Side-chain swaps in an antibody against a Rid family hydrolase

The starting design was an antibody Fv that sat across a helical face of a Rid family hydrolase from Rhizobium, its light chain reaching the neighbouring loops. All structures and outcomes here were model predictions, and experiments might show otherwise.

The target: MDDIIRRNPAGAPIGPGVFKAWGFSQSVSWMGMTHYAGIAPLSGDNPEEIVCIGAGSMRLQITHVLETLDYCLAADGLDRRRLLSWTIYVTSARAFFDASSTLVAWVGHSTPAATLIEVSGLAHPDQMIEITAVAAHAKKKIL

The starting design: VH: EVQLQESGAELMKPGASVKISCKATGYTFTIFVLEWIKQRPGHSLEWIGEIYLDYGLAYYNEKVKGKVTFTADASSNTAYMQLSSLTSEDSAVYYCARLLLGEGYWGQGTTLTVSS VL: DIELTQSPATLSVTPGDSVSLSCRASQSIGSYLHWYQQKSHESPRLLIKYANKLESGIPSRFSGSGSGTDFTLSINSVETEDFGVYFCQQVYGDPWTFGGGTKLDIK

The two are predicted to dock like this:
Amino acid sequence: MDDIIRRNPAGAPIGPGVFKAWGFSQSVSWMGMTHYAGIAPLSGDNPEEIVCIGAGSMRLQITHVLETLDYCLAADGLDRRRLLSWTIYVTSARAFFDASSTLVAWVGHSTPAATLIEVSGLAHPDQMIEITAVAAHAKKKIL
Amino acid sequence: EVQLQESGAELMKPGASVKISCKATGYTFTIFVLEWIKQRPGHSLEWIGEIYLDYGLAYYNEKVKGKVTFTADASSNTAYMQLSSLTSEDSAVYYCARLLLGEGYWGQGTTLTVSS
Amino acid sequence: DIELTQSPATLSVTPGDSVSLSCRASQSIGSYLHWYQQKSHESPRLLIKYANKLESGIPSRFSGSGSGTDFTLSINSVETEDFGVYFCQQVYGDPWTFGGGTKLDIK
Repeated sequence: MDDIIRRNPAGAPIGPGVFKAWGFSQSVSWMGMTHYAGIAPLSGDNPEEIVCIGAGSMRLQITHVLETLDYCLAADGLDRRRLLSWTIYVTSARAFFDASSTLVAWVGHSTPAATLIEVSGLAHPDQMIEITAVAAHAKKKIL
Repeated sequence: EVQLQESGAELMKPGASVKISCKATGYTFTIFVLEWIKQRPGHSLEWIGEIYLDYGLAYYNEKVKGKVTFTADASSNTAYMQLSSLTSEDSAVYYCARLLLGEGYWGQGTTLTVSS
Repeated sequence: DIELTQSPATLSVTPGDSVSLSCRASQSIGSYLHWYQQKSHESPRLLIKYANKLESGIPSRFSGSGSGTDFTLSINSVETEDFGVYFCQQVYGDPWTFGGGTKLDIK
């Protein structure tokens, strides 16, 4: 029986008061895989202090989400090459595709299995994008 | 603590090119995006664009019309800005900064003077 | 681009006075505005984030207010170290833009 490991990385844009108040962990690992809770262009230590980074721009929100995802992966000893899949939630598919060159360049050759979903809204009213992701760990230790 | 160190002042002639550097120290693996800011004497601050250090992905303010080119060396956490076809309008202090996450880390600025 | 208009351009005050600096946006930007202080020959220093959130290490005599298009930076009981130029920055739109600045002269 493998342990379930839950992590909230120190110094992330979302602080521990938010994880506690909303009842989630940034990453959860089990059986050689890590699941990332939705990465949003949000910052704040407590729910009442949450702000949306790049509120008027899909491009800025994409940049922030990707930088935050990189940080979260690194905190787990991973990088973008370990991404297996992601689901991209947007409030406008048109705005996303108009700004998606940043994301395509970020992915490079490490292309995850992807789904894009247009939704009527996200957790913050100014939020335009959120990404959930799954990453693979290295093989089990041989020794 | 994060520090941004820019290259020294430059005195250039019209039509030349110049390359300004910005080296991040104090926290190397969390500096993914750096901003470039221009300040002409007697004018406000102007955002020129940004670079994602790991892949050299750059995004430019439309107003710079091919005036600038951003590059990066991720292994040394150094970003570069090259300005081409210099005119007196390019005389300014150029800052690199870490701003995207509501941060306030600024380089000391590089003064560029373009004169005949 | 979103324009930010700061007023007054210059403000001369005696230490101990309280002052208010204005920044007006050309369109609504919610609360997505930062305030900076820039002293002569120095880089900008972040004072206030998101209209009203005081940056760590900044004296409590600084405060910010406003939303939408009209924003105010207030300094209660100005000190001699407060002279310099104050800029607002909008962080709503792309590209980010800055106001023209208000110069605070200490007499």

H: and L: mark the binder's heavy and light chains, unprefixed residues are the target's, and numbering is sequential along each chain. Initially, H:E50 and L:D94 paired with R59, H:R98 paired with E67, and L:W96 rested against L60. Each candidate was built on the best design so far, the baseline.

1. The first candidate combined H:L57P and L:D94I. The leucine had touched A105, while the aspartate had hydrogen-bonded to S57, touched L60 and formed a salt bridge with R59. Against the baseline, the prediction was worse. Proline found no lasting contact, and isoleucine kept only L60. Lost polar bonds or a proline-constrained loop could have been responsible.

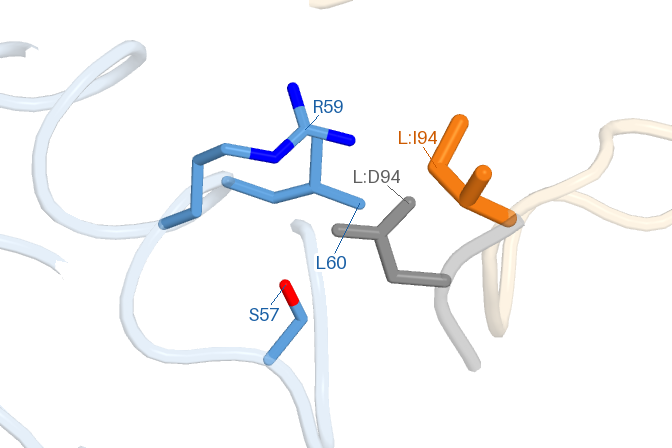
L:D94I is shown with the old side chain gray, the new one orange, and target residues S57, R59 and L60 blue. These views use one predicted model apiece and draw its polar contacts as dashes; the discussion ignores those that don't recur across predictions.

2. Next came H:Y52I with L:D94S. The tyrosine had hydrogen-bonded to D70 and W106, and the aspartate had engaged S57, R59 and L60. Carrying these swaps, the modelled complex appeared less stable than the baseline. Isoleucine had no steady partner, and serine touched only L60. Both sites gave up polar bonds without replacement, which probably mattered.

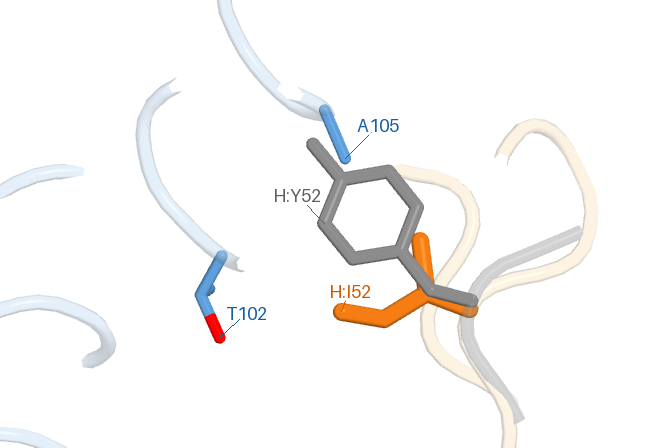
H:Y52I is shown near T102 and A105, with the old binder laid onto the new pose.

3. H:L101D and L:Y50R replaced a leucine lying against P13 and H64 and a tyrosine against V51. The predicted verdict for binding was severe impairment. The variant could not be placed reliably, so contacts offered no explanation. Putting charges into sites of close packing may have been costly.

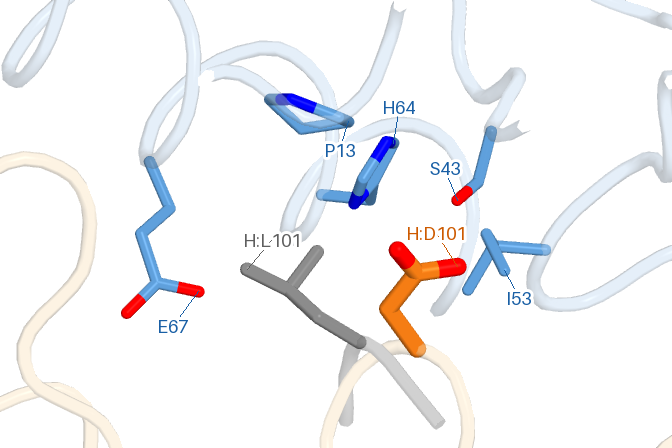
H:L101D is shown on the earlier design's pose, near P13, S43, I53, H64 and E67.

4. H:T30S and L:D94F changed a threonine with no regular target contact and the aspartate beside S57, R59 and L60. The pair was predicted to enhance affinity and became the baseline. Serine hydrogen-bonded to D70 and made a backbone hydrogen bond with E67, while H:I31 settled against T63, L66 and E67. Phenylalanine covered S57, R59 and L60. Its broad ring may have offset the lost salt bridge better than isoleucine or serine had, though neither swap was tested alone.

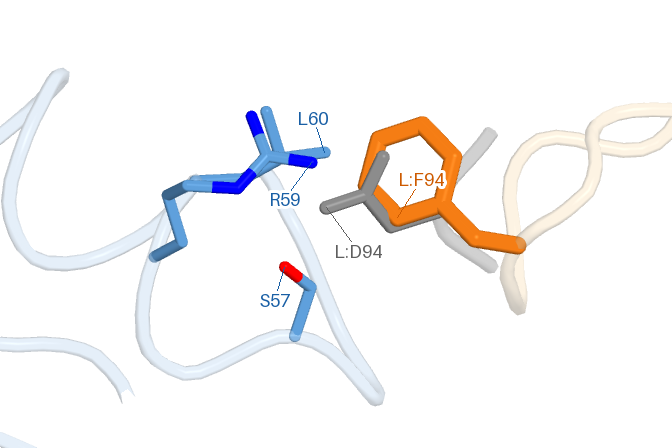
L:D94F is shown with S57, R59 and L60.

5. H:I31N and H:L57I followed. In the new baseline, the isoleucine had nestled among T63, L66, E67 and W106, and the leucine against S101 and T102. The computed result was far worse. Asparagine only grazed those partners, whereas H:I57 kept both of its own. That suggested lost nonpolar packing at H:31 as the main cost.

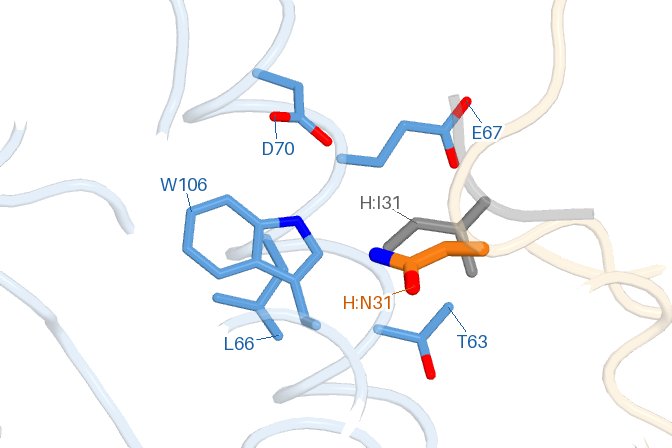
H:I31N is shown with T63, L66, E67, D70 and W106.

6. H:Y52S came with H:Y59F. Both tyrosines had been touching R59 and T102, and H:Y52 had also hydrogen-bonded to T63. With these swaps, the modelled complex looked far less stable. Serine held no steady contact, and phenylalanine retained only R59. Removing the ring at H:52 plausibly left a gap, although the missing hydroxyl at H:59 could have contributed.

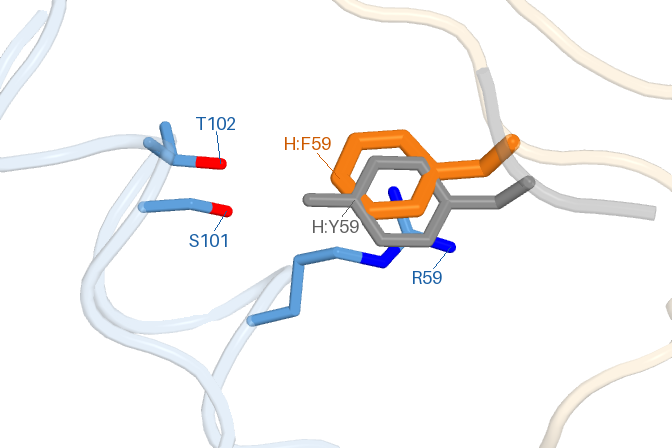
H:Y59F is shown with R59, S101 and T102.

7. H:L100Y and H:L101R altered adjacent leucines, the first against L60 and T63, the second against I53 and H64. The forecast for binding was improvement, and this became the baseline. Tyrosine kept the old contacts, added H64 and hydrogen-bonded to E67. Arginine also kept its predecessor's contacts, adding hydrogen bonds to H64 and T68 and a salt bridge with E67. Both seemed to preserve packing while bringing polar tips to the helix.

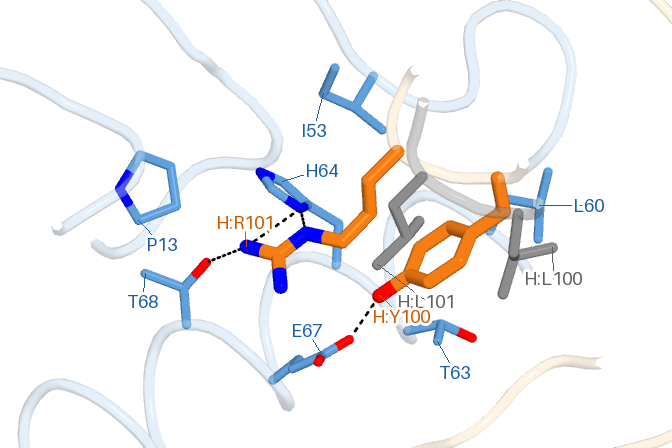
H:L100Y and H:L101R are shown with P13, I53, L60, T63, H64, E67 and T68.

8. H:Y55I and L:Y50L removed two rings. The heavy-chain tyrosine had hydrogen-bonded to R80 and leaned on A105 and W106, while the light-chain one had covered V51 and I53. The pair was predicted to reduce affinity sharply. Isoleucine kept only A105, leucine only V51, and H:Y100 lost its bond to E67. The smaller side chains apparently lacked the necessary reach.

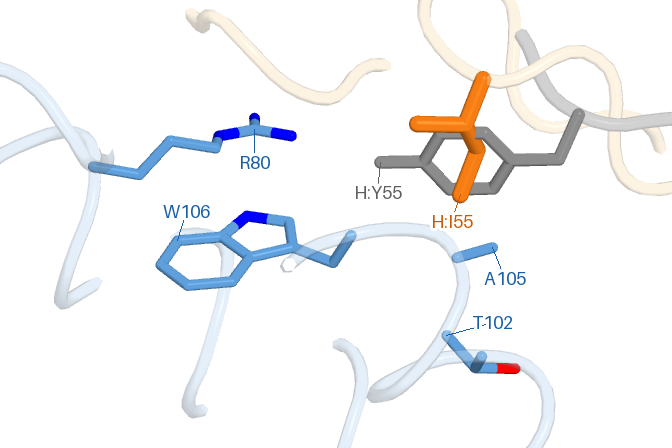
H:Y55I is shown with R80, T102, A105 and W106.

9. H:L57R and H:Y100N replaced the leucine on S101 and T102 and the tyrosine spanning L60, T63, H64 and E67. Compared with the baseline, the prediction was much worse. Arginine hydrogen-bonded to S101 but lost the packing, and asparagine merely brushed L60 and T63. A new hydrogen bond probably could not repay so much lost surface.

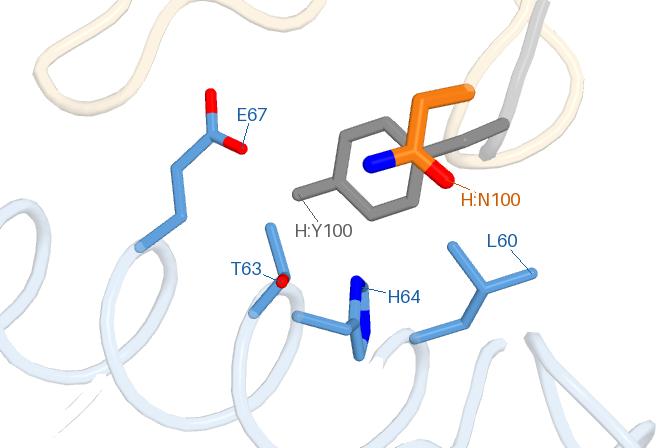
H:Y100N is shown with L60, T63, H64 and E67.

10. H:E50Q and L:K53W changed the glutamate paired with R59 and a lysine hydrogen-bonded to the backbone of E49. The modelled complex appeared about as stable as the baseline, which stayed. Glutamine held R59 through a hydrogen bond, and tryptophan lay against S43, G44 and V51. Each site seemed to trade one interaction for another, though opposing effects might have cancelled.

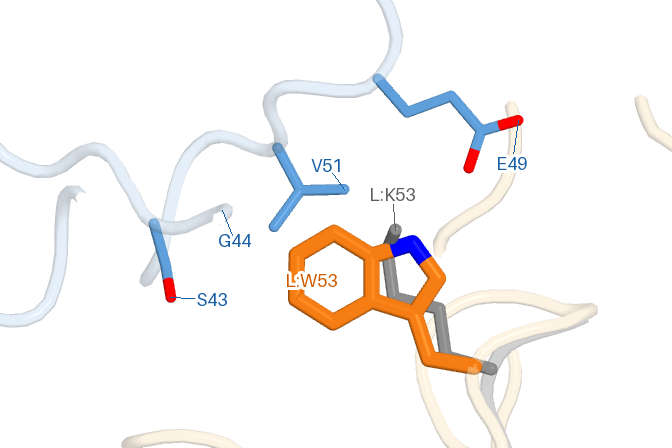
L:K53W is shown with S43, G44, E49 and V51.

11. H:I31T was paired with L:Y50L. The isoleucine had contacted T63, L66, E67 and W106, and the tyrosine V51 and I53. The expected effect on binding was a large impairment. Threonine retained only E67, and leucine again only V51. Thinner packing was the likely cause, but the two swaps' shares could not be separated.

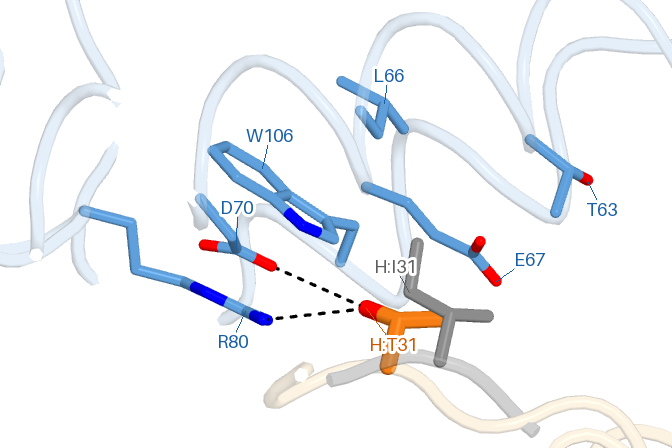
H:I31T is shown with T63, L66, E67, D70, R80 and W106.

12. H:E50Y and L:Y92T replaced the salt-bridge partner of R59 and a tyrosine that by then only skimmed A55 and G56. The pair was predicted to be roughly neutral for affinity and was not kept. H:Y50 rested on R59 and L60, while threonine remained marginal. Aromatic packing may have substituted for the charge pair.

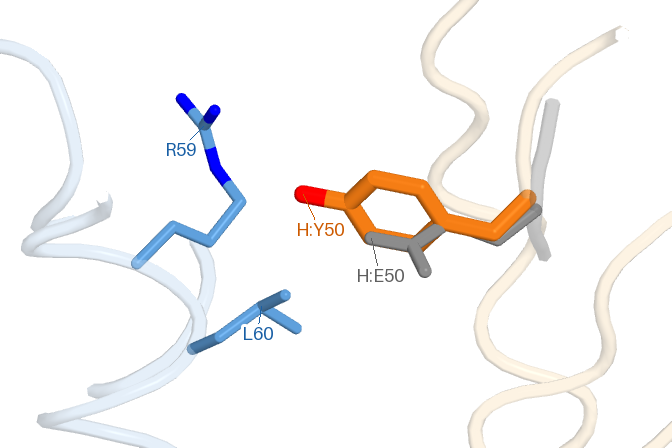
H:E50Y is shown with R59 and L60.

13. H:R98N and L:K53R changed an arginine salt-bridged to E67 and the lysine bonded to the E49 backbone. The computed outcome was worse than the baseline. Asparagine lost touch with the target, and H:R101 lost its hydrogen bonds to H64 and T68. Since L:R53 kept the backbone bond and added packing against E49 and V51, the heavy-chain swap seemed the likelier cause.

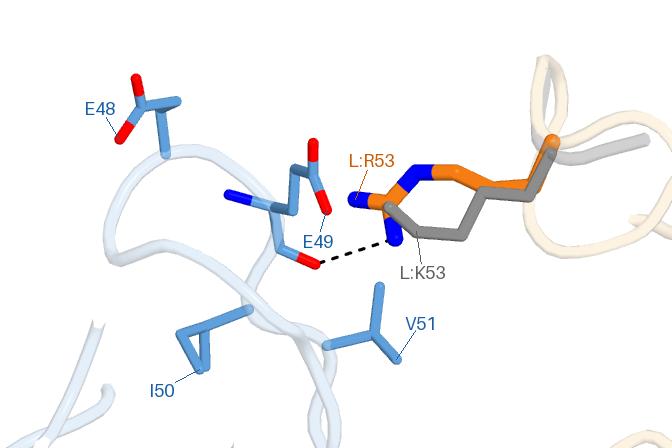
L:K53R is shown with E48, E49, I50 and V51.

14. H:Y100S came with L:Y32R. The first tyrosine had engaged L60, T63, H64 and E67, while the second had touched C52 and A55 and hydrogen-bonded to D126. Carrying both, the modelled complex appeared far less stable. No trustworthy arrangement emerged, so blaming the loss of two well-seated rings remained conjecture.

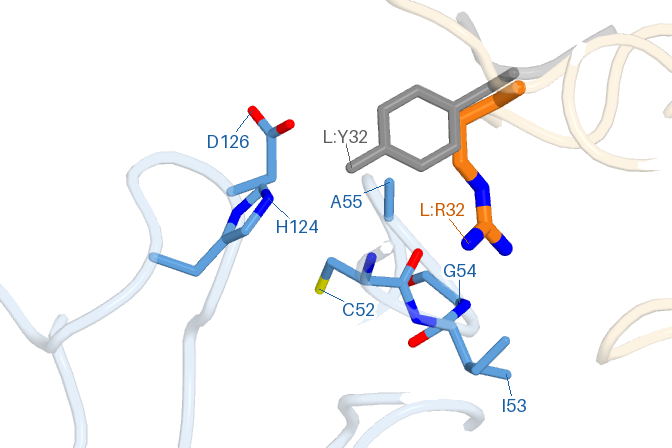
L:Y32R is shown on the earlier design's pose, near C52, I53, G54, A55, H124 and D126.

The best design overall was candidate 7, carrying H:T30S, H:L100Y, H:L101R and L:D94F. It was predicted to bind far better than the start, with a confidently modelled interface.

Its sequence: VH: EVQLQESGAELMKPGASVKISCKATGYTFSIFVLEWIKQRPGHSLEWIGEIYLDYGLAYYNEKVKGKVTFTADASSNTAYMQLSSLTSEDSAVYYCARLYRGEGYWGQGTTLTVSS VL: DIELTQSPATLSVTPGDSVSLSCRASQSIGSYLHWYQQKSHESPRLLIKYANKLESGIPSRFSGSGSGTDFTLSINSVETEDFGVYFCQQVYGFPWTFGGGTKLDIK

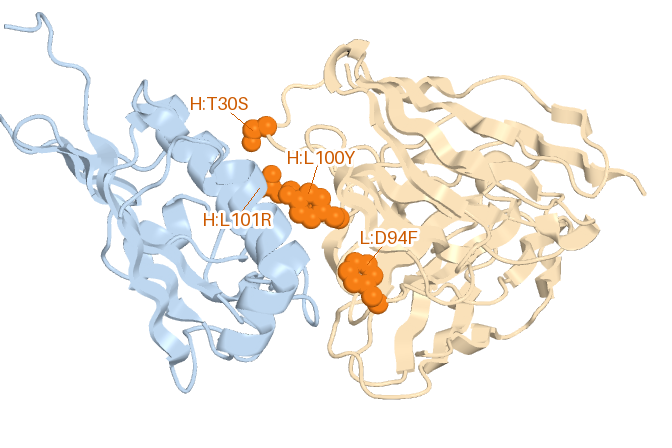
The whole final complex is shown with the target pale blue, the binder pale orange, and side chains that differ from the start as orange spheres.

What did this target want? Because swaps came in pairs, individual preferences remained inferences. The predictions favored broad packing along the helix from R59 to D70, with polar partners around E67. That meant a small hydroxyl at H:30, a branched hydrophobe at H:31, tyrosine at H:100, arginines at H:98 and H:101, and aromatic rings at L:94 and L:96 over L60, although L:96 was never varied. Around this core, they favored keeping leucine at H:57 and tyrosines at H:52, H:55, H:59, L:32 and L:50, while H:50, L:53 and L:92 looked more tolerant. They argued against shrinking well-packed rings, making H:31 polar, and removing positive charge or adding negative charge beside E67.